# Designing a minibinder against the phosphocarrier protein HPr

The target was the bacterial phosphocarrier protein HPr.

Target sequence: MSNVAPSAQAVLNICNQRGLHARASAKFVKLASEFESEIQVTRDGVTVDARSIMGLLMLGAGIGCGVEVKAEGPDAAEAVAALTDLVARRFDEDQ

Starting binder sequence: GPSPEEEEEELDEAFDRYARRVFGKAAENGISDAAVKRLFERLEESKDPREMERLVDDFLRANSQ

A model of the two together, with the target as the first chain:
């Protein structure tokens, strides 16, 4: 029986016009907080906790930017899938 | 009158305007990530930019000392 936590990762391409602006970041943090896994977001070599609103705002990812999401924990695959879906839906913004 | 989509865009813009003020002051004054996160949750629940302004002003006043 293995004690190694499951992990998952993906590069998410920001496709809403305003990018990871404050309201989008708040939605991202809220969704990330629903999972048990540790989740990290990396842009241009800077890594922040997906549950840190200040961290996400510091990244400042705009449309066309890729951010890497890495999750480790019992629901890692689900977490990455959910965040991928949120980004692909443009954070439920009409643009 | 404005469409539902236009109303959401206005709320997004107000949210971003106030969030930029909070982010700058939080970095300057060492305000915790948890406190900012809680404020942003209240801002997202608001549908009134004037209420958002009051929430931000009260927050910054309480956390600038």

All structures and outcomes described here came from computation, and none was measured in an experiment.

## 1. Mutant D33R

The swap D33R, in the binder's second helix, made binding far less likely, by the model. D33 had rested against HPr's S52 and M54, hydrogen bonding to S52 and to the backbone of I53 and M54. A carboxylate can accept hydrogen bonds from backbone amides, whereas arginine is a long, positive donor. That mismatch probably explained why no reliable pose emerged. The starting design remained the baseline.

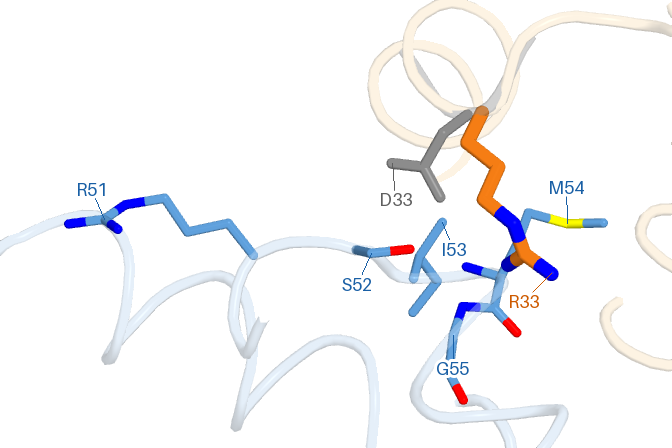
D33R laid onto the earlier pose, with the old side chain gray, the new one orange and HPr residues R51 to G55 blue. Here and below, any dashes link polar atoms that lie close in one sampled model; the text follows the consensus of the predictions, so the two can differ.

## 2. Mutant E5P/F23M

With E5P and F23M in its first helix, the binder was predicted to bind more tightly. Proline removed a negative charge that had sat near HPr's D94. M23 kept the phenylalanine's contacts with target M54 and L57 but not M58, and binder A26 lost touch with M54. Reduced repulsion or a more adaptable side chain might have outweighed the lost packing, but the two were not separated. Both swaps entered the baseline.

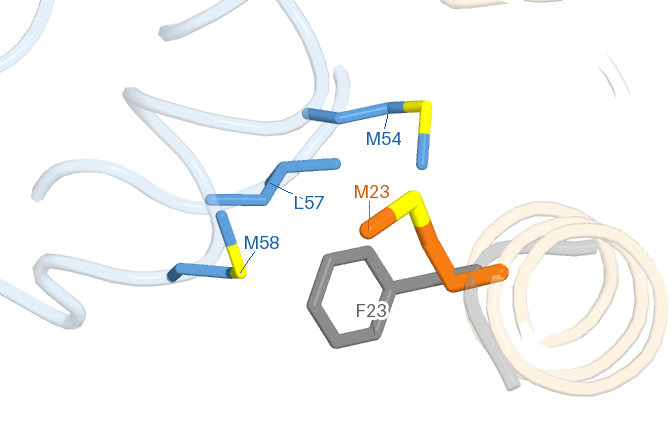
F23M beside HPr's M54, L57 and M58.

## 3. Mutant D12Q/D16E

The modelled interface deteriorated sharply with the first-helix swaps D12Q and D16E, and the baseline was kept. D12 had formed a salt bridge with HPr's R23 and lain against R18 and H21, albeit near the acidic E93. D16 had hydrogen bonded to target H21 and the backbone of A22. Neutralizing one acid while lengthening the other left no dependable pose, and either change could have been responsible.

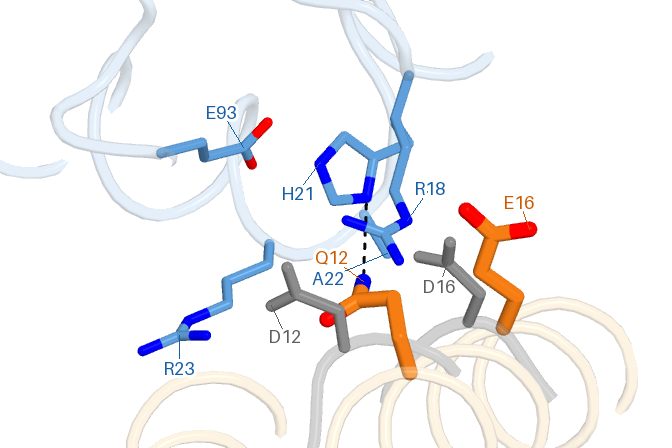
D12Q and D16E with target R18, H21, A22, R23 and E93.

## 4. Mutant L11S/F15Y

Combining L11S and F15Y gave a mutant that the model found much less likely to bind. In the first helix, F15 had packed against HPr's A22 and R23, while L11 only grazed R23. The tyrosine hydroxyl may have been hard to bury, or serine may have destabilized the helix. The mutant could not be placed with confidence, and neither swap was retained.

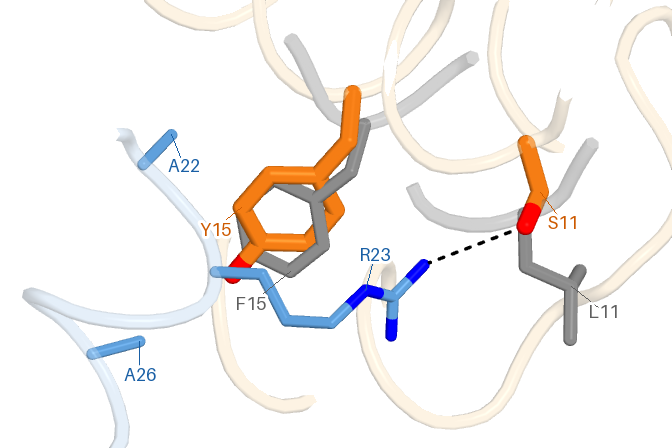
F15Y and L11S near HPr's A22, R23 and A26.

## 5. Mutant D33L/E44Y

The second-helix pair D33L and E44Y greatly lowered the predicted likelihood of binding and was dropped. E44 had only brushed HPr's R23 and K27, whereas D33 had made hydrogen bonds along target S52 to M54 that a leucine side chain cannot form. D33L was thus the likelier reason for the uncertain pose, although this mutant alone could not show it.

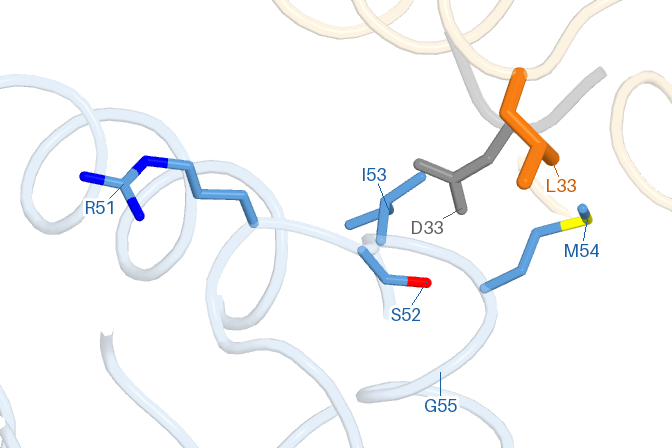
D33L against the HPr segment from R51 to G55.

## 6. Mutant D33F

On its own, D33F left the binder far less likely to bind, according to the model. An aromatic ring can pack well against a methionine such as HPr's M54, but nothing replaced the aspartate's bonds to target S52 and the adjoining backbone. Leaving those polar groups without a partner probably cost the binder its defined pose. The baseline stood.

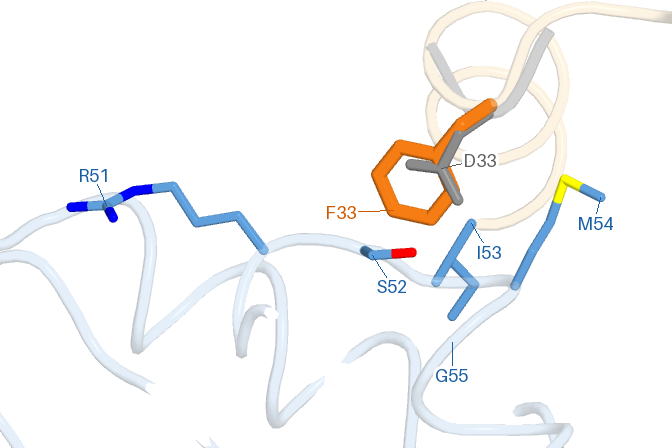
D33F superposed on the earlier pose, with target R51 to G55.

## 7. Mutant D33F/V36T/F40L/E41N

When D33F, V36T, F40L and E41N were made together in the second helix, the modelled interface deteriorated severely. Besides removing the D33 hydrogen bonds, the swaps added polarity where V36 had met HPr's I53 and M54, and reduced bulk where F40 had met I53 and L57. Binder E41 had lacked a steady partner. The added swaps failed to restore a credible pose to D33F, and none was kept.

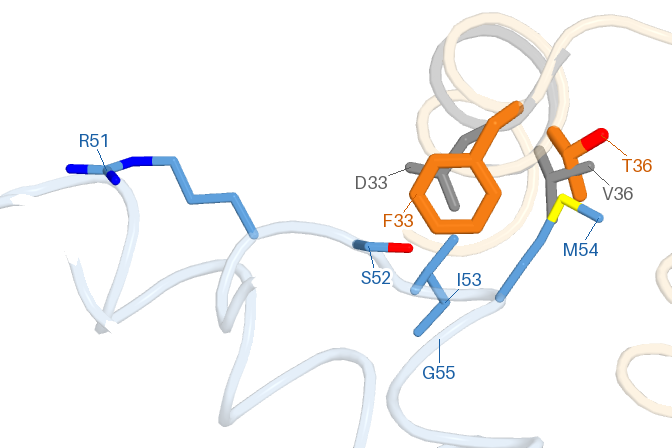
D33F and V36T laid onto the earlier pose, beside HPr's R51 to G55.

## 8. Mutant D16W

By the model, D16W made binding much less likely. The small first-helix aspartate had fitted against HPr's H21, hydrogen bonding to it and to the backbone of target A22. Tryptophan was probably too bulky for this polar site, and no convincing complex formed. The baseline kept D16.

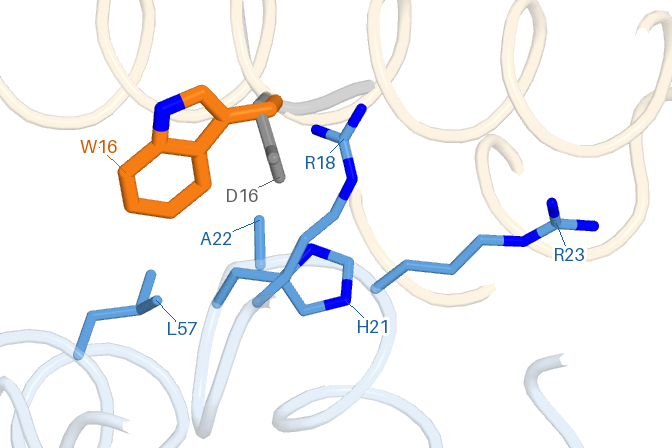
D16W overlaid on the earlier pose, with target R18, H21, A22, R23 and L57.

## 9. Mutant E9Q/L11V

Predicted binding was essentially unchanged by E9Q and L11V. Binder position 9 lost its hydrogen bond to HPr's Q95, V11 skimmed target R23 as leucine had, and binder D12 stopped packing against H21. These contacts along the first helix seemed to contribute little. With no gain, the swaps were not carried forward.

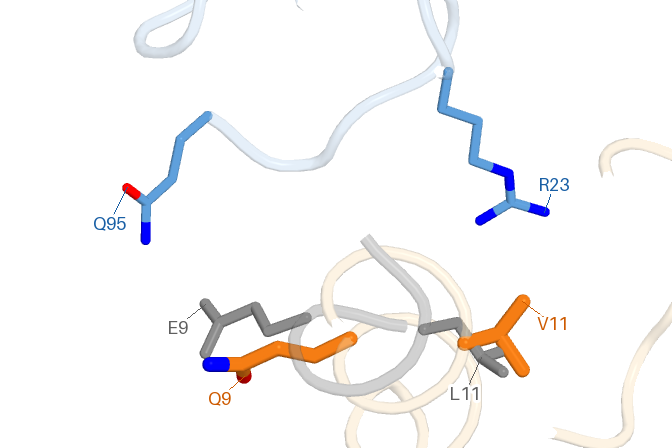
E9Q and L11V with HPr's R23 and Q95.

## 10. Mutant D33L

The single mutant D33L was far less likely to bind, by the model, and did not replace the baseline. Leucine resembles aspartate in its branched shape, so the absence of a reliable pose pointed to the lost polar bonds with HPr's S52, I53 and M54. This swap was also sufficient to account for the outcome of mutant 5.

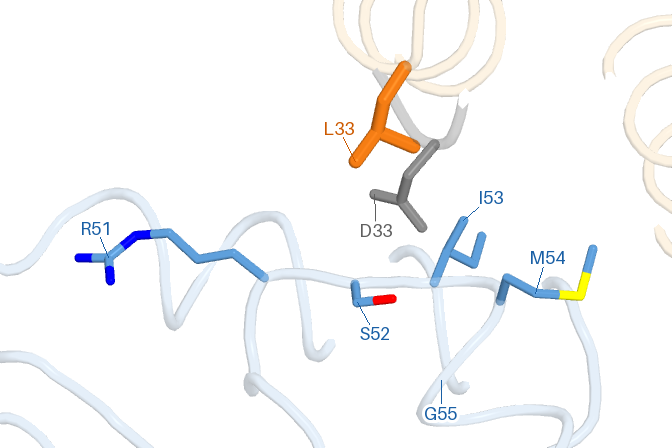
D33L next to target residues R51 to G55.

## 11. Mutant E41H

The modelled interface improved with E41H, which joined the baseline. Glutamate at this second-helix position had made no lasting contact, whereas histidine lay against HPr's K30. Binder K37 exchanged its hydrogen bond with target S33 for one with the R51 backbone and gained packing against I53. Elsewhere, binder E8 lost its salt bridge to target R23, while binder K47 no longer sat near that like charge. The gain plausibly reflected both the ring's packing and these adjustments.

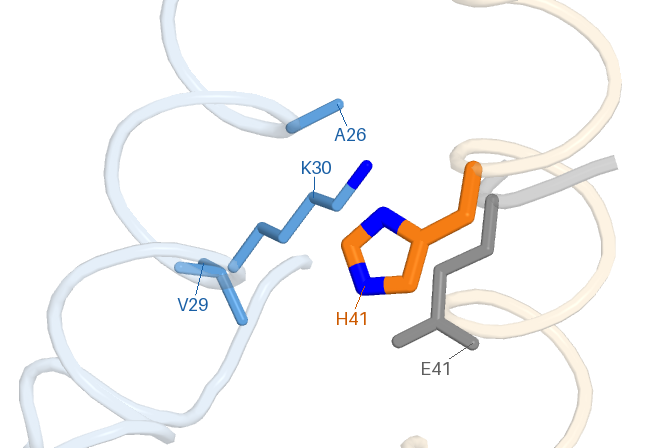
E41H beside HPr's A26, V29 and K30.

## 12. Mutant D12G

The D12G mutant was predicted to bind much more weakly. Glycine gave up the salt bridge with HPr's R23 and the packing against R18 and H21, retaining only glancing contact with the two arginines. The loss of an acid facing this basic patch was a likely cause, and glycine may also have loosened the first helix. D12 stayed in the baseline.

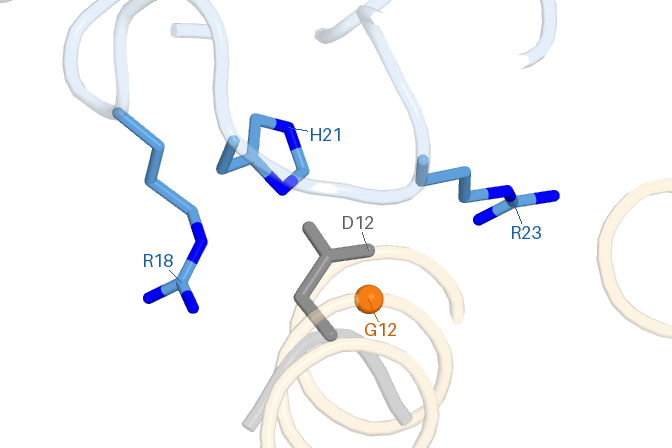
D12G with target R18, H21 and R23.

## 13. Mutant R17Y/A19V/D33F/K37D

Together, R17Y, A19V, D33F and K37D led to tighter predicted binding and became the new baseline. The pose shifted, and D37, one helical turn from position 33, took over the hydrogen bonds to HPr's S52 and the backbone of I53 and M54. F33 now lay against target M54, G55 and M58. In the first helix, V19 packed against target A22 and F15 reached A26, while Y17, like the arginine before it, had no steady contact. Binder V36 lost its contact with I53.

D33F alone had been very damaging, so the relocated aspartate probably made it acceptable. HPr appeared to favor a carboxylate at this site, whichever binder position supplied it, although no single swap could be credited with the gain.

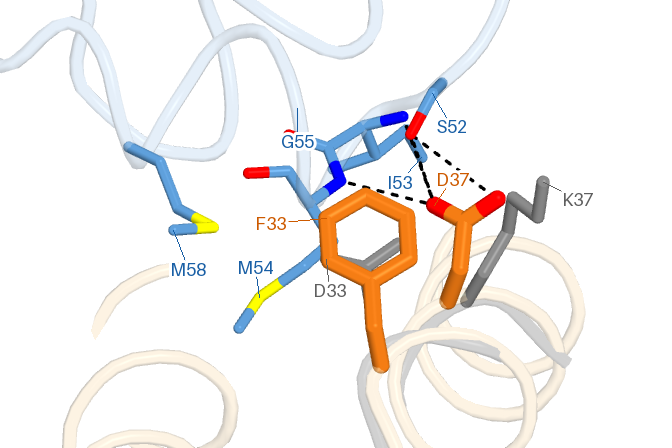
D33F and K37D, with the old binder laid onto the new pose, beside HPr's S52 to G55 and M58.

## 14. Mutant F15S

F15S caused a large deterioration of the modelled interface and was discarded. The phenylalanine had covered HPr's A22, R23 and A26, whereas serine scarcely reached A22. Small alanines leave room on a helix surface for a large nonpolar partner, and serine presumably left that room unfilled.

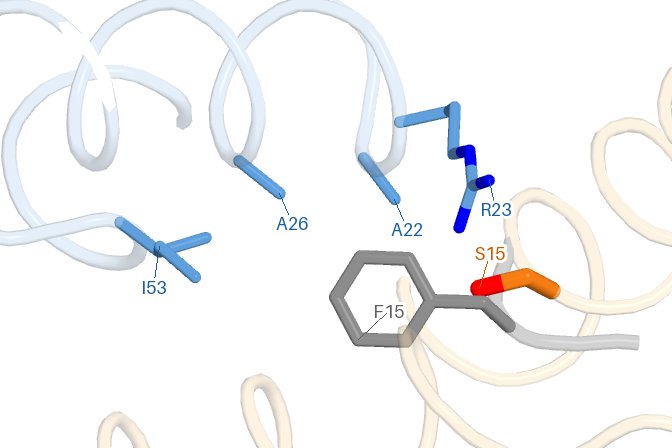
F15S facing target A22, R23, A26 and I53.

## 15. Mutant D37A/H41L

With D37A and H41L, binding became far less likely in the model. Alanine removed the hydrogen bonds to HPr's S52, I53 and M54, while leucine replaced a histidine that now bonded to the target's R51 backbone and touched I53. The lack of a trustworthy pose echoed the earlier losses of D33 without a replacement, though H41L could have contributed. The baseline was unchanged.

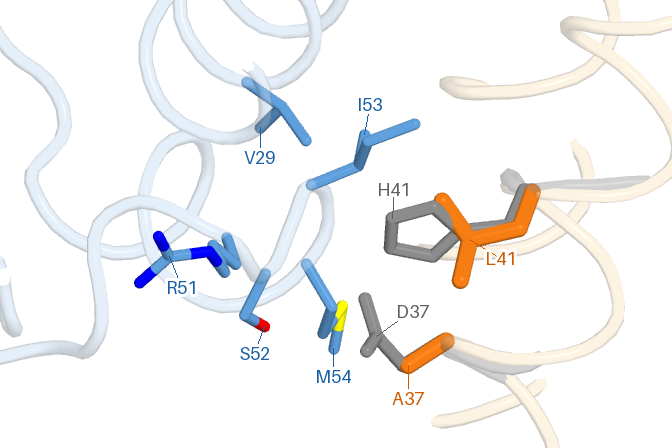
D37A and H41L placed on the earlier pose, with HPr's V29 and R51 to M54.

## 16. Mutant H41E

The reversion H41E was predicted to weaken binding. Glutamate made no steady contact, forfeiting the hydrogen bond to HPr's R51 backbone and the packing against I53. Binder D16 also lost its hydrogen bonds to target H21 and R23, and D37 its packing against M54. As in mutant 11, the ring appeared to suit this position better than an acid, and H41 was retained.

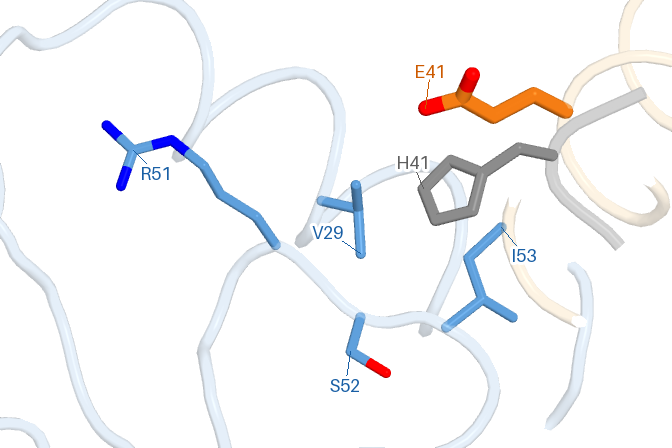
H41E near target V29, R51, S52 and I53.

## 17. Mutant E44A

The second-helix swap E44A improved the modelled interface and was adopted. E44 had formed a salt bridge with HPr's R23 and packed against I53, whereas alanine only grazed target A26 and I53. Binder D16 again lost its bonds to H21 and the R23 backbone, and binder M23 parted from M54. These lost contacts did not explain the gain. Alanine's strong preference for helices was one possible reason.

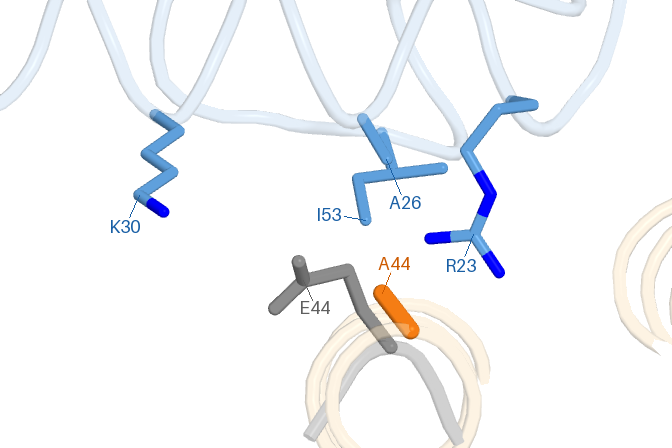
E44A with HPr's R23, A26, K30 and I53.

## 18. Mutant D12G/V36T/L39I/H41Q

A mutant carrying D12G, V36T, L39I and H41Q was predicted to bind more weakly than the baseline and was not kept. G12 offered HPr's R23 a backbone hydrogen bond in place of the salt bridge. Q41 hardly met target V29 and I53, where histidine had packed, and lost the bond to R51. T36 still touched target M54, and position 39 had no steady contact either way. Binder E9 gained a salt bridge to R23, and D16 also engaged that residue, perhaps explaining why the penalty was milder than in mutant 12.

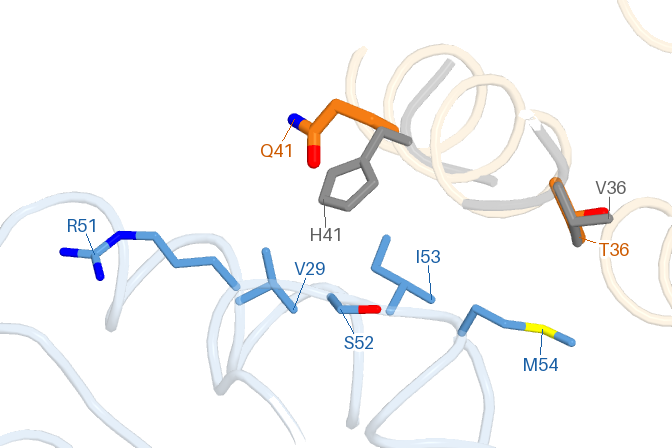
H41Q and V36T beside target V29 and R51 to M54.

## What the predictions favored

Mutant 17 was the best design overall, carrying E5P, R17Y, A19V, F23M, D33F, K37D, E41H and E44A. Its interface was modelled with confidence, and it was predicted to bind far more tightly than the starting design.

Final binder sequence: GPSPPEEEEELDEAFDYYVRRVMGKAAENGISFAAVDRLFHRLAESKDPREMERLVDDFLRANSQ

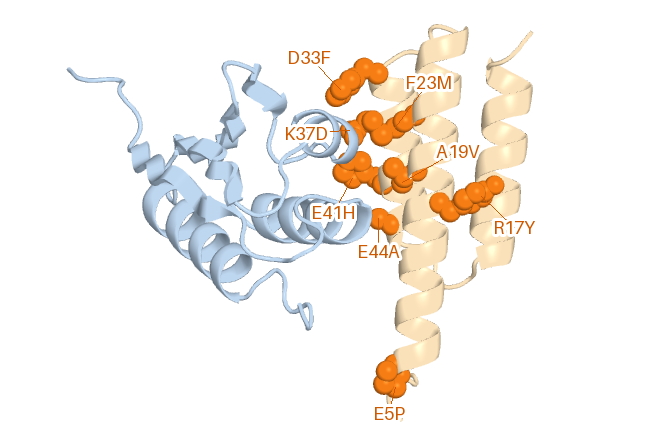
The final complex, with HPr pale blue, the binder pale orange and the side chains that differ from the start as orange spheres.

Above all, the predictions favored an aspartate hydrogen bonded to HPr's S52 and the backbone of I53 and M54, supplied first by binder position 33 and finally by 37. Around it they favored nonpolar side chains, with binder M23, F33, V36 and F40 covering the target's I53, M54, L57 and M58. Histidine at binder position 41 added packing against target V29 and I53 and a bond to the R51 backbone, while alanine was preferred to glutamate at 44.

On the first helix, the preferred arrangement was an acid at position 12 facing HPr's R23 and a phenylalanine at 15 spanning A22, R23 and A26, with binder V19 alongside. The changes to avoid, by the model, were removing the central aspartate without a replacement, cutting positions 12 and 15 down to glycine and serine, respectively, and placing a bulky tryptophan at position 16.